The binder covers a patch on a VOC domain-containing protein from Bacilli that is made mostly of loops, along with parts of helices and short stretches of strand. This surface offers exposed backbone groups, prolines and glutamines, and several acidic side chains.

Target sequence: MIRGIDHIGVTVPDMEQATNFFKEAFAAKVIYDNLSAEDEPKSGKQVEKNLGLKPGTKEMRIRMLAVGNSANIELFQFANVAQQQPVIASDYGLQHVAFYVDDIDKATERFTDAGGKLLSKPNDLSSSAESGSGNQFVYGQAPWGMLIEMISYPAGINYPADSQAKRWTPPK

The starting minibinder, 83 residues long: MEEATEEEKRALREVLAFFRKKAPPEESASAVITALATIANWYRGEPVGEKALEIANEANRKGLSFEELAELIKERIGVEVER

Modelled complex:
């Protein structure tokens, strides 16, 4: 039985700067390093095959973060490989992650203070299912360009009568 | 080829200052790499953004020091990176 999303993986340009961003913006906590600065980098054919890496790529750092009560964020730092820009929202693949926040004005302030860039001011959620007093969202970018959404829906979700499931909401 | 505009140079200086102030002194190169990643994103598809990404990738490949990064930024983007 699948129990849910366990974590998401995020490749970052620098482990310590990215960790500080998540700590400052979202109160992230380091759980552990699977590959620390003191460990030898991992490389070779098996590592390349396991993750679909280009030949010669080195895994330099791997760190697990906790953010509130949710699936974890696993950070990766690679070397000896040409990096590409993160996807934008119109690209195929995983294009953003959303954080539920209690106070979107304070969350956006923390986000920018941490080095993030907002793409707009918060907007009202407007679909019939998601609209309600104080229900808002906003997109921003981490320093390296990862697309991040901050979302709050204190008025709740307007479920259709024939809904087969409830929206998962990170617990307090 | 094309030099960065004064606005682009100013943006890089501001981003450098921001991340270097947040970094411990021993992580100066890390702060510079993060600033380069930021500029690469802000100016995606433009010459300055492409140059920032190329420098970050070279650092990734060679393990460049702070001094080597500063030299490349001055040579390729035209911004002085102070200690």
């Amino acid at each position: 039985m699948i129990r849910g999303i366990d974590h998401i993986g995020v490749t970052v340009p620098d482990m310590e700067q990215a960790t500080n961003f998540f700590k400052e913006a979202f109160a992230a906590k380091v759980i552990y390093d699977n590959l620390s600065a003191e460990d030898e980098p991992k490389s070779g054919k098996q590592v390349e095959k396991n993750l679909g890496l280009k030949p010669g790529t080195k895994e330099m750092r791997i760190r697990m973060l906790a953010v509130g009560n949710s699936a974890n964020i696993e950070l990766f730092q690679f070397a000896n490989v040409a990096q590409q820009q993160p996807v934008i929202a119109s690209d195929y693949g995983l294009q953003h992650v959303a954080f539920y926040v209690d106070d979107i004005d304070k969350a956006t302030e923390r986000f920018t203070d941490a080095g993030g860039k907002l793409l707009s001011k918060p907007n009202d959620l407007s679909s019939s299912a998601e609209s309600g007093s104080g229900n808002q969202f906003v997109y921003g970018q981490a320093p390296w360009g990862m697309l991040i959404e901050m979302i709050s829906y204190p008025a709740g979700i307007n479920y259709p009568a024939d809904s087969q499931a409830k929206r998962w909401t990170p617990p307090k | 080829m094309e030099e960065a505009t004064e606005e682009e140079k100013r943006a890089l200086r501001e981003v450098l200052a921001f991340f270097r102030k947040k970094a411990p002194p021993e992580e100066s190169a890390s702060a510079v790499i993060t600033a380069l990643a930021t500029i690469a994103n802000w100016y995606r598809g433009e010459p300055v953004g492409e140059k920032a990404l190329e420098i970050a990738n070279e650092a990734n490949r060679k393990g460049l020091s702070f001094e080597e990064l500063a030299e490349l930024i001055k040579e390729r983007i035209g911004v002085e990176v102070e200690r």

Nothing here is measured in an assay: every structure and every effect on binding is computed.

Helix 1 of the binder rests F18 and F19 against the target and forms a salt bridge from K22 to target E24. Helix 2 runs from target D14 and Q17 past the segment from target Q141 to G145, and helix 3 meets the stretch from target F78 to Q83. Each design makes one or two replacements in the parent sequence, meaning the best binder so far, and is compared with it.

## Design 1: T38Y

Binder T38, in helix 2, hydrogen-bonds to the backbone of target P143. What happens to predicted binding with T38Y is that it stays about the same.

The tyrosine lies against target K117 and P143, with a backbone-to-backbone hydrogen bond to the proline, and binder F19 gains contact with target G115. The added packing may only offset the cost of fitting a large ring. The parent sequence is unchanged.

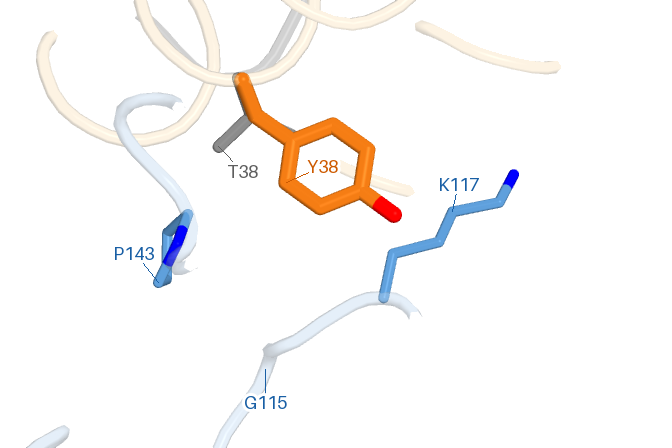
T38Y beside target G115, K117 and P143, with the old side chain in gray, the new one in orange and target residues in blue. In every panel, a dashed line is a polar contact in that particular model; only those that persist from model to model count as bonds in the text.

## Design 2: T34W

One turn earlier in helix 2, binder T34 rests against target Q17. On this prediction, T34W would make binding weaker.

The tryptophan variant cannot be placed reliably on the target, so there are no new contacts to read. An indole ring is probably too bulky for the space that threonine fills, and T34 stays.

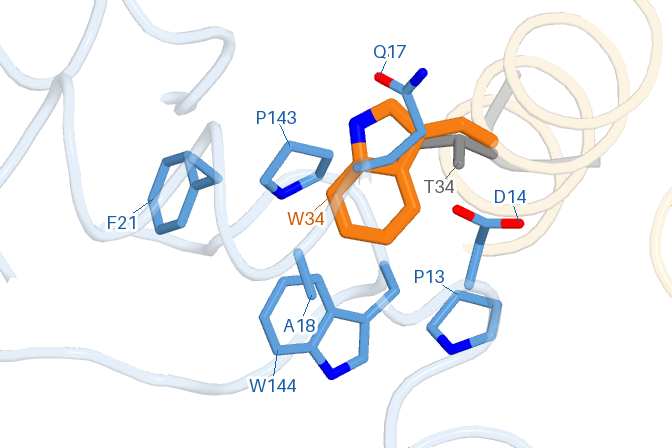
T34W with nearby target residues, including P13, Q17, F21 and W144.

## Design 3: R61L+A70L

Binder R61, in helix 3, only grazes target N80, while binder A70, in helix 4, has no lasting contact with the target. Following R61L+A70L, this binder is predicted to bind more strongly.

L61 settles against target N80 and V81, and L70 remains off the interface. A compact nonpolar side chain plausibly suits the valine better than a long, charged one, but L70 could also help through the binder's fold, and neither is tested alone. Both enter the parent sequence.

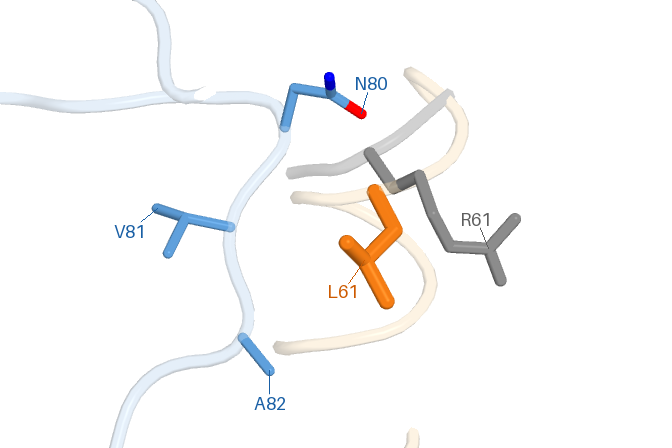
R61L beside target N80, V81 and A82.

## Design 4: S28E+T38Y

In helix 2, binder S28 makes no consistent target contact, while T38 hydrogen-bonds to the backbone of target P143. Taken as a pair, S28E+T38Y appears in the model to disfavor binding strongly.

No dependable bound arrangement emerges. The glutamate might be repelled by the target's acidic residues, or the tyrosine might crowd the interface, but this design cannot separate the two. Neither is kept.

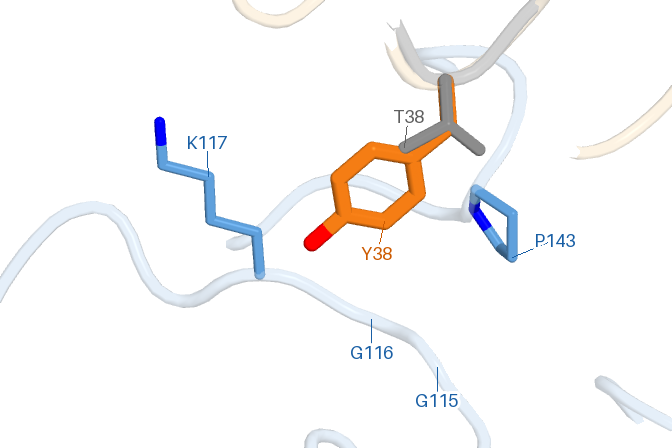
T38Y with target G115, G116, K117 and P143.

## Design 5: T38Y

The threonine that bonds to target P143 now becomes tyrosine alone, in a parent sequence carrying R61L+A70L. What happens to computed binding is that it goes down sharply.

Again the binder has no reliable placement, so T38Y can cause a large loss without S28E. Yet it is about neutral in the starting sequence. The contacts do not explain the difference, though the newer parent may sit in a way that leaves less room for the ring. A replacement's effect can depend on the rest of the sequence, and here T38 stays.

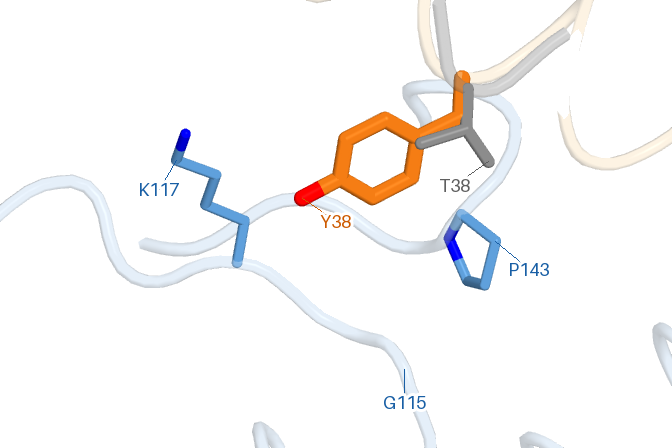
T38Y near target G115, K117 and P143.

## Design 6: L69A

Binder L69 lies in helix 4 and has no regular contact with the target. On this prediction, L69A would weaken binding.

Alanine makes no such contact either, so the interface offers no explanation. Leucine may help pack the binder's helices together, a job that a methyl group does poorly. The parent sequence keeps L69.

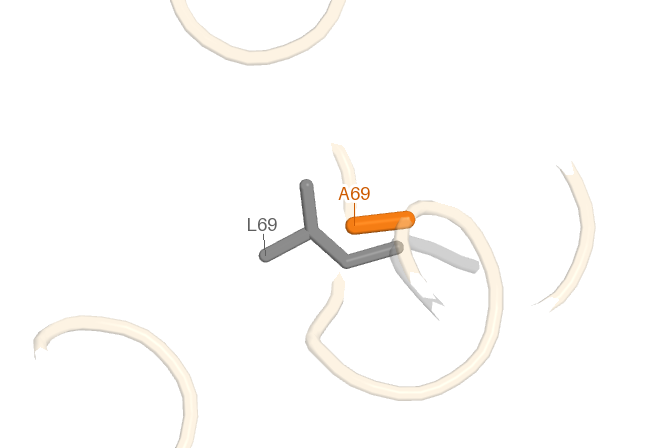
L69A, with no target residue near enough to be drawn.

## Design 7: S30G

Binder S30, early in helix 2, touches target D14 and hydrogen-bonds to it. Following S30G, this binder is expected to bind the target much more strongly.

Glycine only brushes target D14 and Q17. Elsewhere, binder F19 gains packing against target Q17, and binder K22 leans on target E24 and bonds to the backbone of target D113, while binder A37 loses its packing with target P13. Removing the side chain may let the binder seat itself better, which could outweigh a hydrogen bond that water can readily replace. S30G joins the parent sequence.

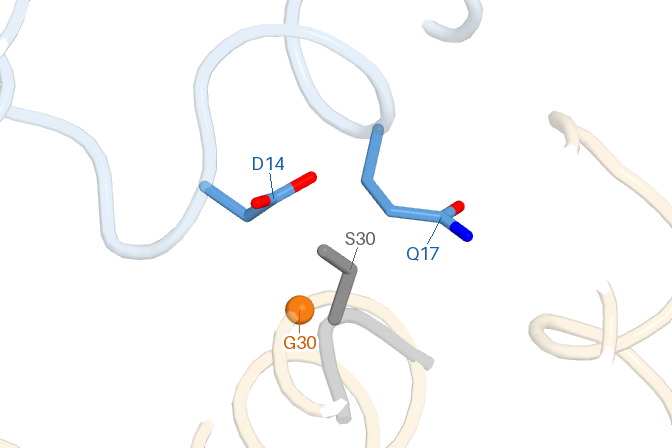
S30G opposite target D14 and Q17.

## Design 8: F19L+A31M

Binder F19, in helix 1, lies against target Q17 and P143, and its backbone hydrogen-bonds to that glutamine, which binder A31 in helix 2 just reaches. Taken together, these replacements appear to disfavor modelled binding by a wide margin.

L19 and M31 both contact target Q17, but position 19 no longer packs against target P143. Binder K22 and T34 gain contacts, while binder N60 loses interactions with target F78, A79 and N80. The smaller leucine, the larger methionine or both may tilt the binder and loosen helix 3. The pair is dropped.

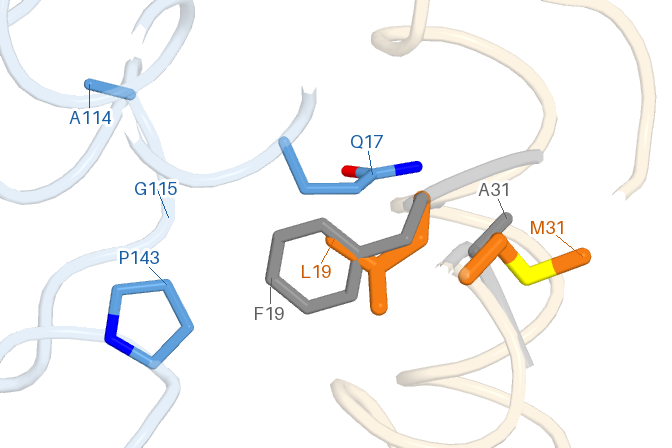
F19L+A31M with target Q17, A114, G115 and P143.

## Design 9: F18A+I33K

Binder F18, in helix 1, covers target A114 and G115, and binder I33, in helix 2, lightly touches target P13. With F18A+I33K, predicted binding goes down.

Binder A18 has no lasting target contact, while K33 bonds to the backbone of target P13. Target Q17 trades its contacts with binder F19 for a hydrogen bond with binder E27, which also comes close to the like-charged target E16. Losing a flat ring over two small residues is a plausible cost, although the lysine may contribute. Neither replacement is carried forward.

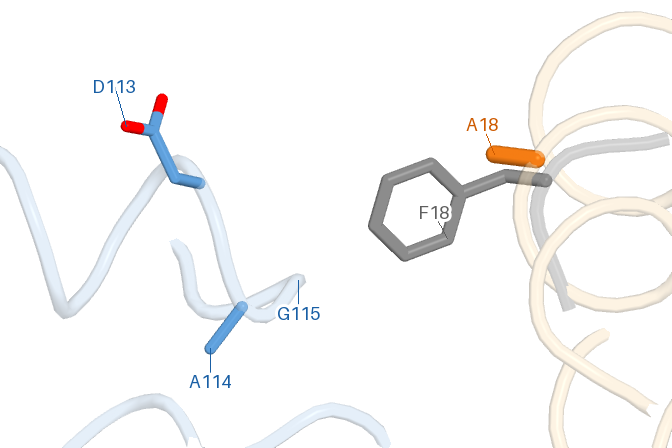
F18A beside target D113, A114 and G115.

## Design 10: A31D

Binder A31 makes only glancing contact with target Q17. On this prediction, A31D would leave binding weaker.

The aspartate hydrogen-bonds to target Q17, but binder T38 loses its backbone-to-backbone bond with target P143. Stripping water from a carboxylate may cost more than the new bond returns, and the extra size may nudge helix 2. A31 stays.

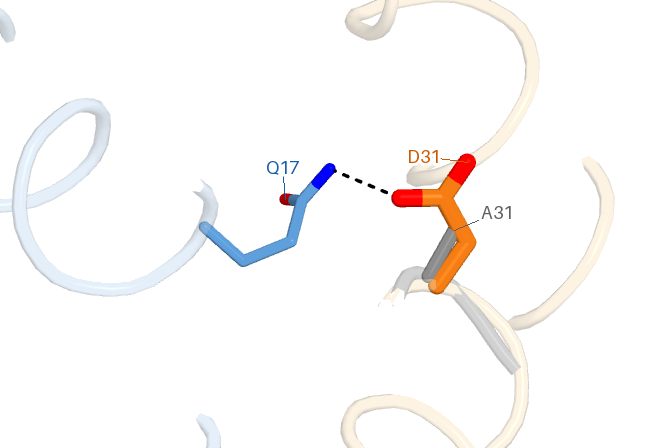
A31D next to target Q17.

## Design 11: G30H

Binder G30 sits just within reach of target D14 and Q17. Following G30H, this binder is predicted to bind far more weakly.

The model finds no convincing way to seat the variant. With glycine ahead of both serine and histidine, the simplest inference is that helix 2 needs a close approach here, which a side chain obstructs. G30 is retained.

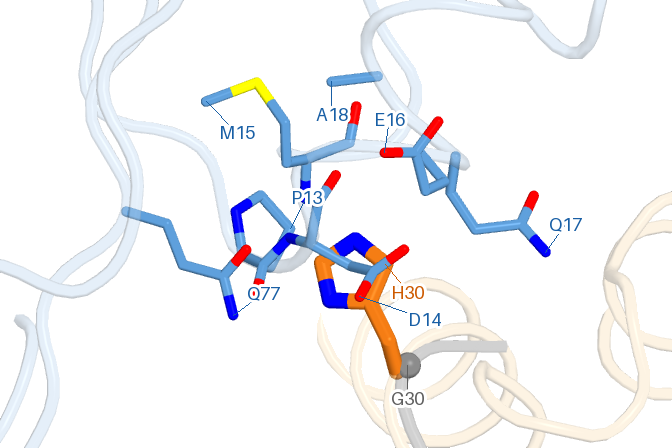
G30H laid onto the parent's pose, among target residues including D14, E16, Q17 and Q77.

## Design 12: A40S+N60I

Binder A40, in helix 2, bonds through its backbone to target Q85. Binder N60, in helix 3, touches target A79 and hydrogen-bonds to the backbone of target F78, N80 and V81. In combination, A40S+N60I appears to disfavor computed binding heavily.

S40 preserves the bond to target Q85, whereas I60 keeps only the packing against target A79. Isoleucine has no polar side-chain group to offer an exposed backbone, which makes it the likelier cause, though it is not tested alone. The parent sequence stands.

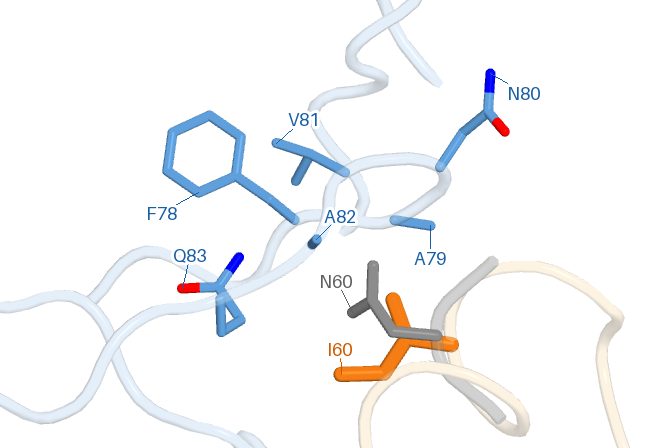
N60I along the target stretch from F78 to Q83.

## Design 13: L53Q

Binder L53, in helix 3, leans against target Q85. What happens to modelled binding with L53Q is that it more or less stays put.

The glutamine instead bonds to the backbone of target Q83, while binder I33 and A40 gain packing with target P13 and Q85, respectively. This looks like an even exchange, and the parent sequence keeps L53.

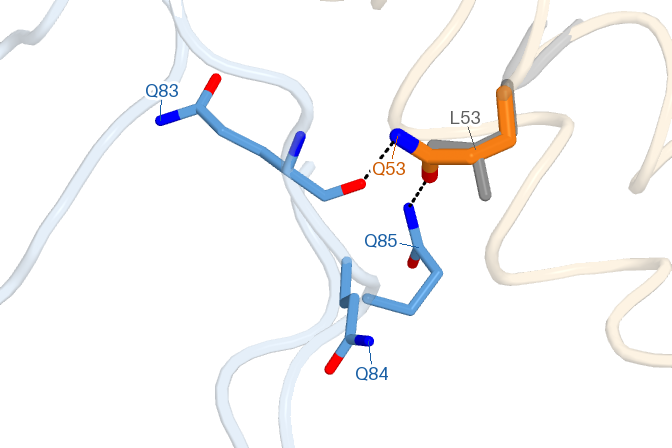
L53Q beside target Q83, Q84 and Q85.

## Design 14: A29K

Binder A29, near the start of helix 2, has no persistent target contact. On this prediction, A29K would make binding stronger.

The lysine has none either. Binder E27 moves against target E16 and bonds to target Q17, while binder F19 loses that glutamine and binder K22 loses its packing with target E24. The same shifts accompany the losses in designs 9 and 12, so they do not explain the gain. A positive charge may ease repulsion between binder E27 and this acidic part of the target. A29K enters the parent sequence.

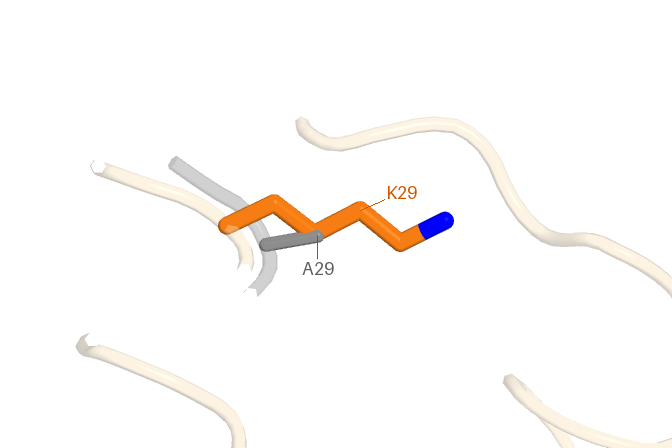
A29K, with no target residue close enough to show.

## Design 15: N41G

Binder N41, late in helix 2, hydrogen-bonds to target Q141 and rests on target G145. Following N41G, this binder is expected to bind more weakly.

Glycine merely skims target P86, Q141, W144 and G145, although binder T38 and W42 gain some packing nearby. Here the side chain seems to earn its space, and glycine may also destabilize the helix. N41 stays.

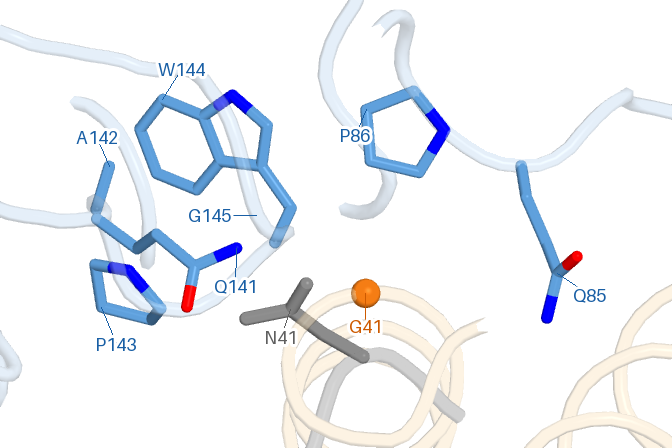
N41G among target residues including P86, Q141, W144 and G145.

## What the target wants

The best design carries A29K+S30G+R61L+A70L. It is predicted to bind far better than the starting binder, and its interface is modelled with confidence.

Final sequence: MEEATEEEKRALREVLAFFRKKAPPEESKGAVITALATIANWYRGEPVGEKALEIANEANLKGLSFEELLELIKERIGVEVER

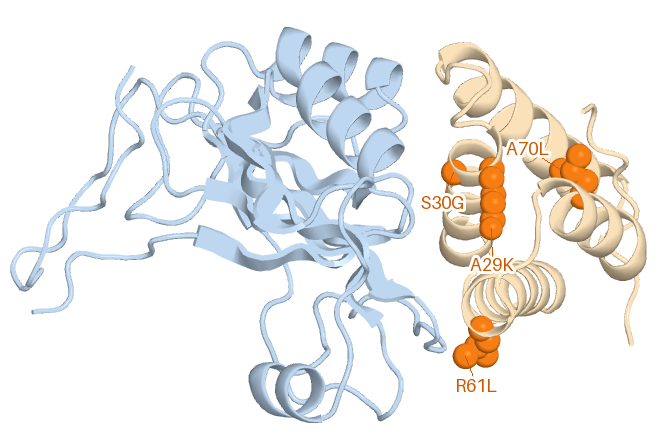
The whole final complex, with the target in pale blue, the binder in pale orange and side chains that differ from the start as orange spheres.

The predictions favor a helix 2 that can lie close to the target, with glycine at binder position 30, alanine at 31 and compact threonines at 34 and 38. They also favor hydrogen-bonding amides: binder N41 facing target Q141 and, probably, binder N60 facing the target backbone from F78 to V81. Evidence from paired replacements points to aromatic rings at binder 18 and 19, over target A114, G115 and P143, and to leucine at binder 61 beside target V81. Away from direct contact, the predictions prefer binder K29 and L69, with L70 supported only in company with L61.

The changes to avoid, on these predictions, are bulky side chains at binder 30, 34 and 38, aspartate at 31, and trimming away side chains that hydrogen-bond, cover the target or may brace the fold, with S30 the instructive exception.